# Reading a minibinder interface on the aldolase YihT

An arginine on YihT, a putative aldolase from Actinomycetes, marks the spot where two helices and the tail of a 65-residue minibinder converge.

Target sequence: MTSITMPEALVPLTDAAGRFSMLAIDQRESLRTMIGAVTHDPVTDADLTDFKTRAAQALTPHASAVLLDRFQGLGAAAVRDPECAFILAADILHQEPGGPVTGASLDEDLTVDMIHAHGADALKMLVPWLPGERDAAIELAGRFMDLCTAAGLPGIVEGVVRPHDIASWTDVERNDALVEAAKDLATVRPSLYKAEVPSYGRGSSAELTTEATRISGQLDCPWVVLSSGVAPADFPAAVAACVEGGADGFLAGRAVWSDAISASDVDDFLVTESVRRLRVLSGAETS

Starting binder: SAREEMTAFSLARDLRIIEYLAEKESDPESAQAWLDRIDALDRAGASASDLADELERFLSVYLPI

Predicted starting complex, target first:
Amino acid sequence: MTSITMPEALVPLTDAAGRFSMLAIDQRESLRTMIGAVTHDPVTDADLTDFKTRAAQALTPHASAVLLDRFQGLGAAAVRDPECAFILAADILHQEPGGPVTGASLDEDLTVDMIHAHGADALKMLVPWLPGERDAAIELAGRFMDLCTAAGLPGIVEGVVRPHDIASWTDVERNDALVEAAKDLATVRPSLYKAEVPSYGRGSSAELTTEATRISGQLDCPWVVLSSGVAPADFPAAVAACVEGGADGFLAGRAVWSDAISASDVDDFLVTESVRRLRVLSGAETS
Amino acid sequence: SAREEMTAFSLARDLRIIEYLAEKESDPESAQAWLDRIDALDRAGASASDLADELERFLSVYLPI
Repeated sequence: MTSITMPEALVPLTDAAGRFSMLAIDQRESLRTMIGAVTHDPVTDADLTDFKTRAAQALTPHASAVLLDRFQGLGAAAVRDPECAFILAADILHQEPGGPVTGASLDEDLTVDMIHAHGADALKMLVPWLPGERDAAIELAGRFMDLCTAAGLPGIVEGVVRPHDIASWTDVERNDALVEAAKDLATVRPSLYKAEVPSYGRGSSAELTTEATRISGQLDCPWVVLSSGVAPADFPAAVAACVEGGADGFLAGRAVWSDAISASDVDDFLVTESVRRLRVLSGAETS
Repeated sequence: SAREEMTAFSLARDLRIIEYLAEKESDPESAQAWLDRIDALDRAGASASDLADELERFLSVYLPI
């Protein structure tokens, strides 16, 4: 139980227990890479839309909310379970095809009228954070929260720490950066914070809980963990440890559904194994 | 076990992704360096879980949620 009062606007994003059990399907070029690695054929925008629609159809009955982009995710939003809230991504990810994410900007073409017409219940922005670019991260998050205020919707700030050289950062240095990013981004007063799992989910649950407690200490809002960087088999324990440290749930994608792309029967994998993974994460099923 | 099955499936998937990145030349030198690192860890006796963890760390910059 978080000590932070749950804003009324966030209640639609929660499950019956008041936890965030949320599904991320807003991948763009990274989904293209995941599909291309299986097919070795050109991957079209229609292929992305098709996968997102199938994943949403299978998985949203078991999630409290789903995060989708306006580029290939609107079909999925239309077929989602009526009890599953819709989070609309408001970011443009800077990512060359087949390359890493190098930055993000606010989607300047996304208007308040479009947000309302799409039926979004919340907005989300990925904000890259680096020690030498802290002011830029705060400014970007602030502009995103201005859009949320104009739309009358809760804003989810996703802080993603980016080391100058990933090989040179220790887990301690990265974990410290996660805490500093939460501190910096808390200053724009997000409605919900979305954070990476400390230590990539490695180590004891007690160590992970300690690191999650440090993040909780910086925030005046609820927060959730994402699954990037954490092996799917490790993610349930990582979520549990972070919740023990004050996190309010998860907003996860790849740990739930990315293995479906490689399955011989994608739809069968989604309705069986991906549903099972999501239910384990939400506490509806034991692992 | 279900955990072991998840690890094996995810490891195979992540290996396909990193091989794809190396073959498509979008970032072939970085992808090949990580493939070499994974091969070295495997020969040194790293568990499937350790290999999966390392691949997820690499892929976190390419495959954000």

That residue, target Arg254, forms a salt bridge with binder Glu56 and hydrogen-bonds to the backbone of binder Leu63. All structures here are computed, and every outcome comes from comparing predicted interfaces, not from measurement. Each round alters the baseline, the best binder so far. Substituted residues are the binder's, and the partners they touch are the target's.

## Round 1

Arg13 pairs with target Asp259 and bonds to Ser258 near Arg254; Asp53 touches Arg202 near Asp234. Would you keep R13N with D53H, or drop it?

Result: Keep it; predicted binding improves, making this the baseline. Asn13 hydrogen-bonds to Ser258, Asp259 and Ser262, while His53 rests against Tyr200 and Arg202. Either substitution may help by relieving like-charge repulsion.

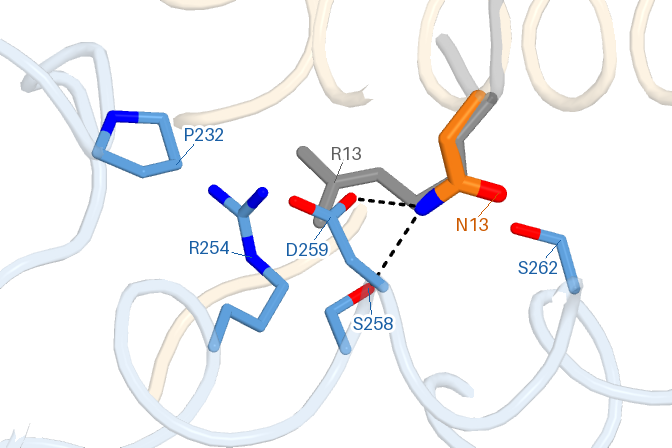
R13N near Arg254, Ser258, Asp259 and Ser262, with the old side chain gray, the new orange and the target's residues blue. The close-ups each come from a single predicted structure, whose polar contacts are dashed; some don't hold up in repeat predictions, and the text doesn't count them.

## Round 2

Arg3 bonds to target Ala233 and Asp234; Arg16 touches Ala37 and Val38. Does R3V with R16M tend to improve or spoil binding?

Result: Neither, by prediction, so the baseline stays. Val3 only grazes Ala233, and Met16 retains Val38. The salt bridge to Asp234 appears dispensable.

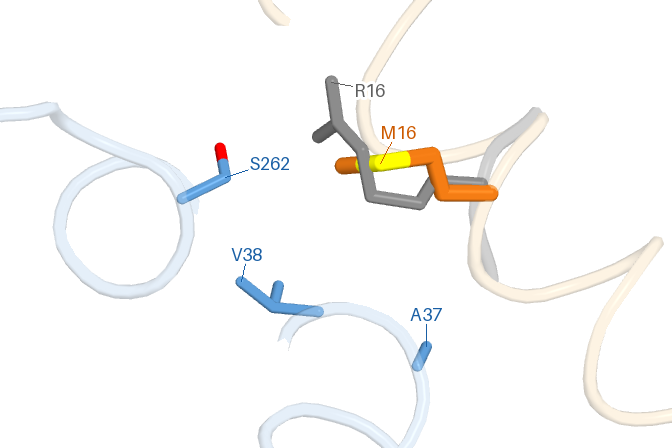
R16M near target Ala37 and Val38.

## Round 3

Asp50 pairs with target Arg202; Arg57 touches Tyr200 and bonds to Ile166's backbone. Would D50A with R57Y bind better or worse than the baseline?

Result: Worse in the model, so it is dropped. Tyr57 keeps both partners, but Ala50 and binder Ser49 lose their bonds to Arg202. That loss or the bulky ring could be responsible.

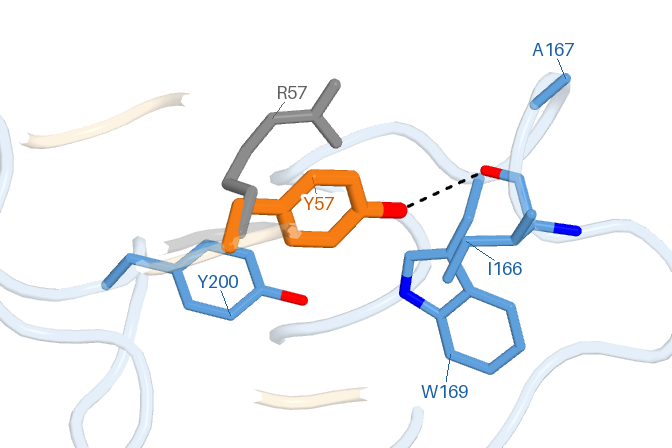
R57Y near target Ile166 and Tyr200.

## Round 4

Arg16 lies against target Ala37 and Val38; Ile17 brushes Thr33, Met34 and Ala37. Does R16W with I17V make a poorer binder?

Result: Yes, a poorer predicted binder, and it is discarded. Trp16 contacts Ser262 instead, and Val17 no longer reaches Met34. Together they may leave the Ala37 patch less well covered.

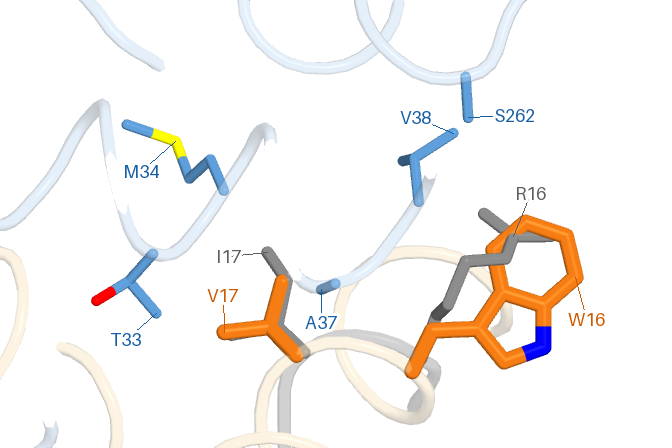
R16W and I17V near target Thr33, Ala37, Val38 and Ser262.

## Round 5

Glu25 touches target Gly98, and Asp50 pairs with Arg202. Would you keep E25I with D50W, or drop it?

Result: Drop it; predicted binding suffers. Ile25 has no lasting partner, and Trp50 leans on Arg202 without a salt bridge. A branched residue may suit the binder's loop poorly, though neither substitution is isolated.

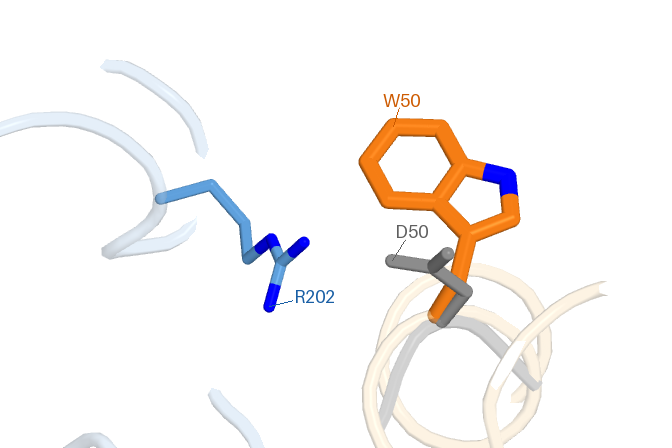
D50W near target Arg202.

## Round 6

Glu25, in a binder loop, rests against target Gly98. Is E25G likely to improve or spoil binding?

Result: It improves predicted binding and joins the baseline. Gly25 only skims Gly98, but binder Ser26 gains a backbone-to-backbone hydrogen bond with it. Glycine's flexibility probably lets the loops align.

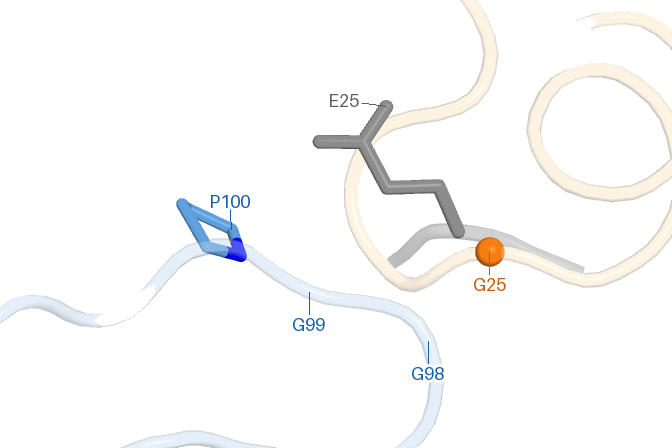
E25G near target Gly98, Gly99 and Pro100.

## Round 7

Glu23 hardly reaches target His40. Would E23R bind better or worse than the baseline?

Result: About the same in the model, so Glu23 stays. Arg23 finds no stable partner, suggesting that charge matters little at this edge.

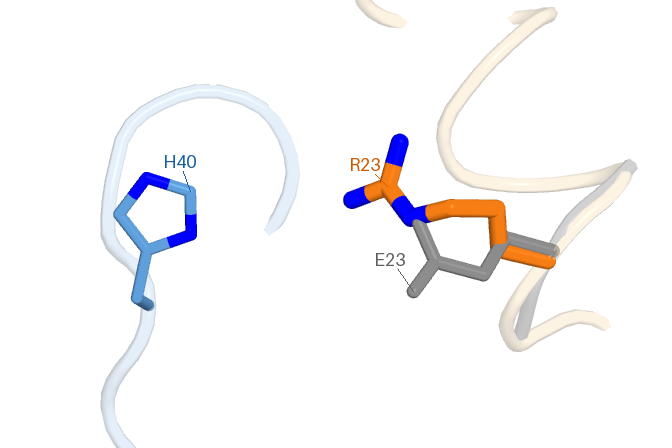
E23R near target His40.

## Round 8

Glu56 pairs with target Arg254 and lies along Gly229, Val230 and Ala231. Is E56Q a poorer binder?

Result: No, it is predicted to be equivalent, and the baseline stands. Gln56 hydrogen-bonds to the backbones of Gly229 and Val230, perhaps offsetting the lost salt bridge.

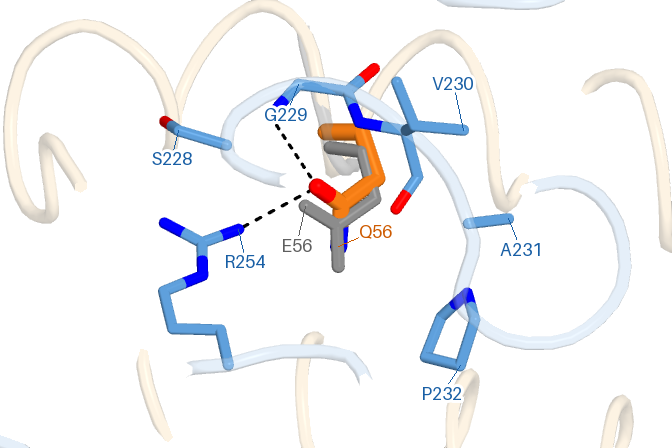
E56Q near target Gly229, Val230 and Arg254.

## Round 9

Asn13 bonds to target Ser258, Asp259 and Ser262; Tyr62 covers Gly99 and Pro100, its backbone bonding to Gln95. Would you keep N13H with Y62I?

Result: Either way; predicted binding doesn't shift, nor does the baseline. His13 and Ile62 reach the same partners, which may explain the tie.

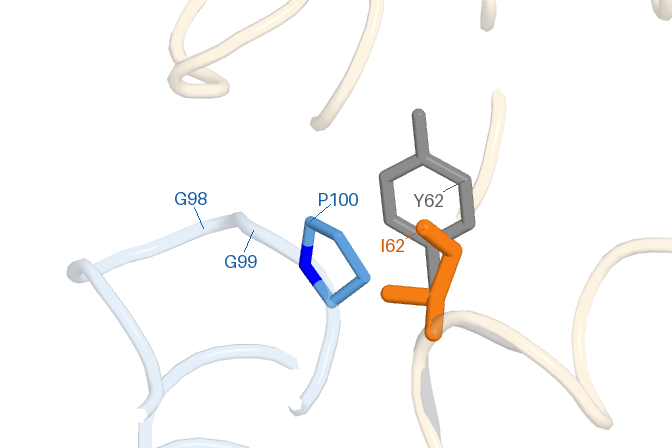
Y62I near target Gly99 and Pro100.

## Round 10

Arg3 engages target Ala233 and Asp234; Tyr62 meets Gln95, Gly99 and Pro100. Does R3V with Y62A improve or spoil binding?

Result: It seems to do neither in the model and is set aside. Both smaller residues make only faint contact, so neither original side chain appears essential.

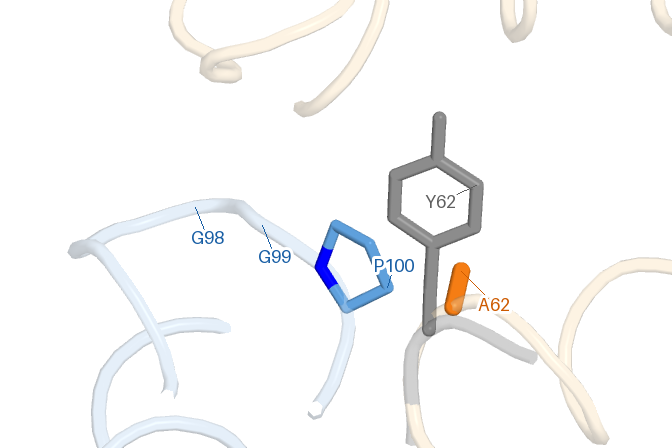
Y62A near target Gly99 and Pro100.

## Round 11

Ser10 touches target Pro232 and bonds to Asp259; Glu23 grazes His40. Would S10H with E23S bind better or worse?

Result: Neither; predicted binding is similar, and the baseline holds. His10 keeps both partners, while Ser23 has none. Added packing by binder Met6 and Phe9 may balance the loss of binder Arg3's contacts.

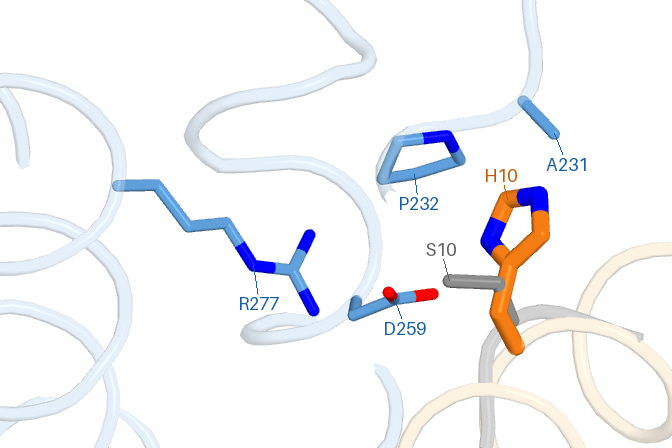
S10H near target Pro232 and Asp259.

## Round 12

Ser26 shares a backbone hydrogen bond with target Gly98, and Pro64 touches Val101. Does S26W with P64M make a poorer binder?

Result: No, an equivalent one by prediction, and it is not adopted. Trp26 adds Glu96, Gly99 and Pro100; Met64 adds Leu126, Val160 and Arg162. The contacts do not explain why nothing is gained.

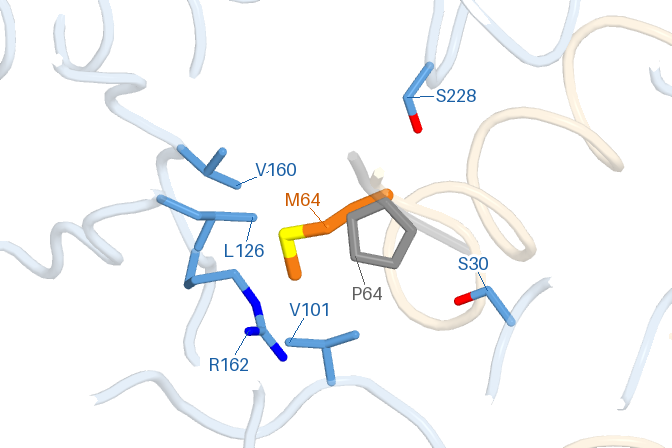
P64M near target Val101, Leu126, Val160 and Arg162.

## Round 13

Ala52 just reaches target Ala231, and terminal Ile65 lies against Asp26 and Gln27. Would you keep A52L with I65G, or drop it?

Result: Keep it; predicted binding improves, giving a new baseline. Leu52 settles against Ala231, and Gly65 bonds backbone to backbone with Ser228. Fuller nonpolar packing, a more pliable tail or both may contribute.

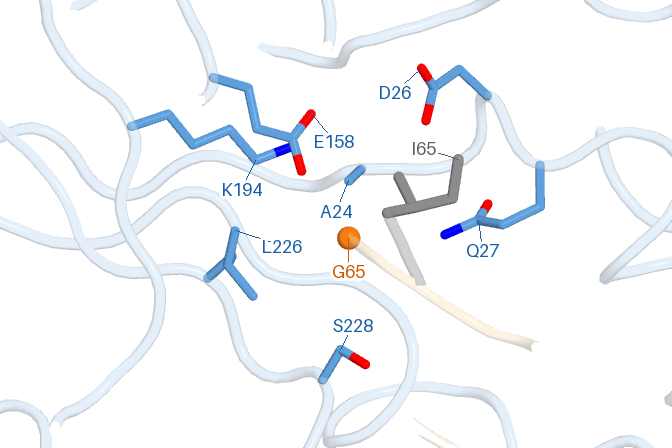
I65G near target Asp26, Gln27 and Ser228.

## Round 14

Asp50 forms a salt bridge with target Arg202. Does D50R tend to improve or spoil binding?

Result: Neither, as modelled, so Asp50 stays. Arg50 scarcely meets Arg202. The bridge appears optional, so its loss alone is unlikely to explain rounds 3 and 5.

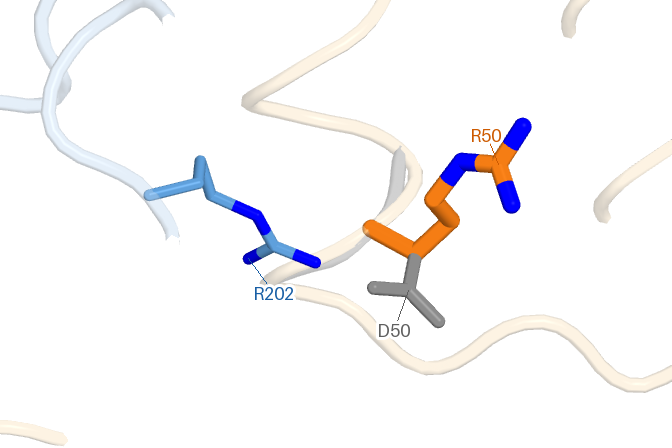
D50R near target Arg202.

## Round 15

Leu21 touches target Thr33 and Gly98; Val61 bonds to Val101 through their backbones. Would L21T with V61I bind better or worse?

Result: About the same by prediction, leaving the baseline unchanged. Ile61 adds packing against Pro163 and Ile166, while Thr21 nearly loses its partners. The effects may cancel.

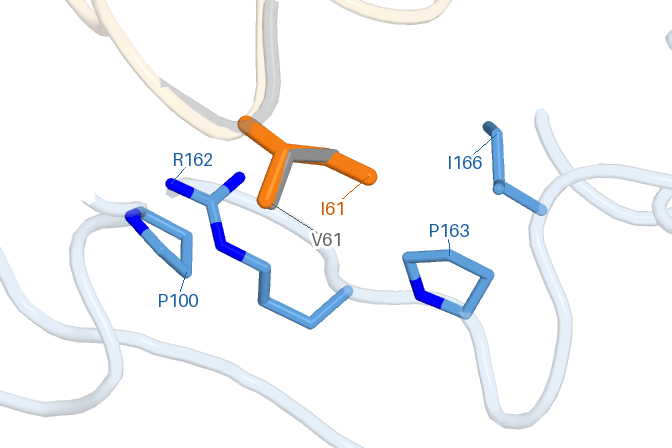
V61I near target Pro163 and Ile166.

## Round 16

Asp50 still pairs with target Arg202. Is D50N a poorer binder than the baseline?

Result: No, its computed binding is equivalent, and Asp50 remains. Asn50 hydrogen-bonds to Arg202, again suggesting that negative charge is unnecessary here.

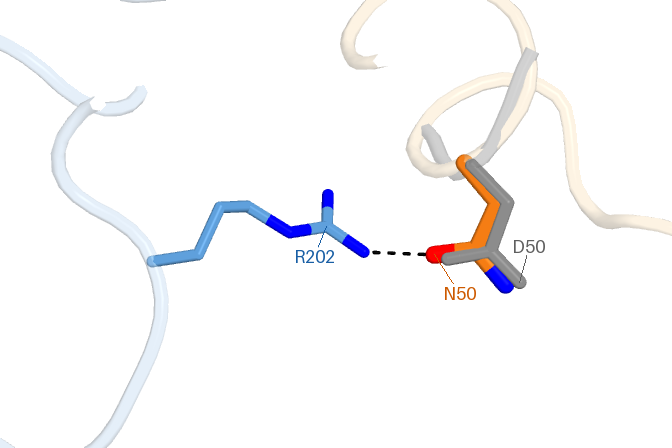
D50N near target Arg202.

## Round 17

Phe9 sits against target Asp259, Ala263 and Phe269; Ser26 bonds to Gly98. Would you keep F9Y with S26R?

Result: Either way; predicted binding holds level, and the baseline stays. Tyr9 gains hydrogen bonds to Ser262 and Asp259's backbone but loses Ala263. Arg26 keeps the Gly98 bond and reaches Glu96 and Gly99. The new bonds may merely replace bonds to water.

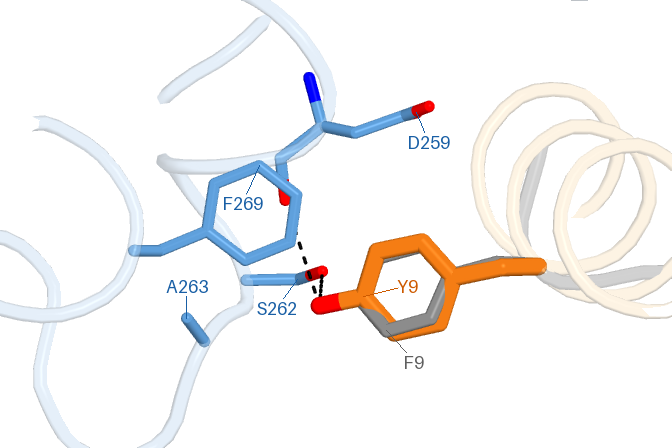
F9Y near target Asp259, Ser262, Ala263 and Phe269.

## What this target wants

The best design comes from round 13. It carries R13N, E25G, A52L, D53H and I65G, and is predicted to bind far better than the start.

Final binder: SAREEMTAFSLANDLRIIEYLAEKGSDPESAQAWLDRIDALDRAGASASDLLHELERFLSVYLPG

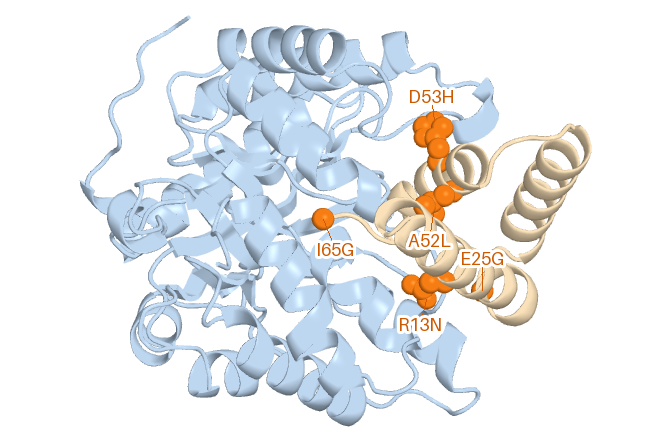
The final complex, with the target pale blue, the binder pale orange and side chains that differ from the start as orange spheres.

Along the binder's first helix, Met6, Phe9 and Tyr20 supply packing, and the predictions favor a neutral hydrogen-bonding residue at 13, asparagine or histidine, facing target Asp259 and Ser262. On the third helix they favor Leu52 against target Ala231 and His53 against Tyr200 and Arg202, with glutamate or glutamine at 56. The gains at 13, 52, 53 and 65 come from paired substitutions, so individual credit is uncertain.

In the binder's loops, the predictions favor glycine at 25 and 65, apparently allowing backbone hydrogen bonds to target Gly98 and Ser228, while binder Leu63 stays against Arg254. Binder positions 3, 23 and 62 tolerate quite different side chains, and 50 needs no particular charge.

The predictions argue against like charges beside target Arg254 and Asp234, and against the combinations tried with large aromatics at binder positions 16, 50 and 57. Extra side-chain contact alone does not reliably improve modelled binding.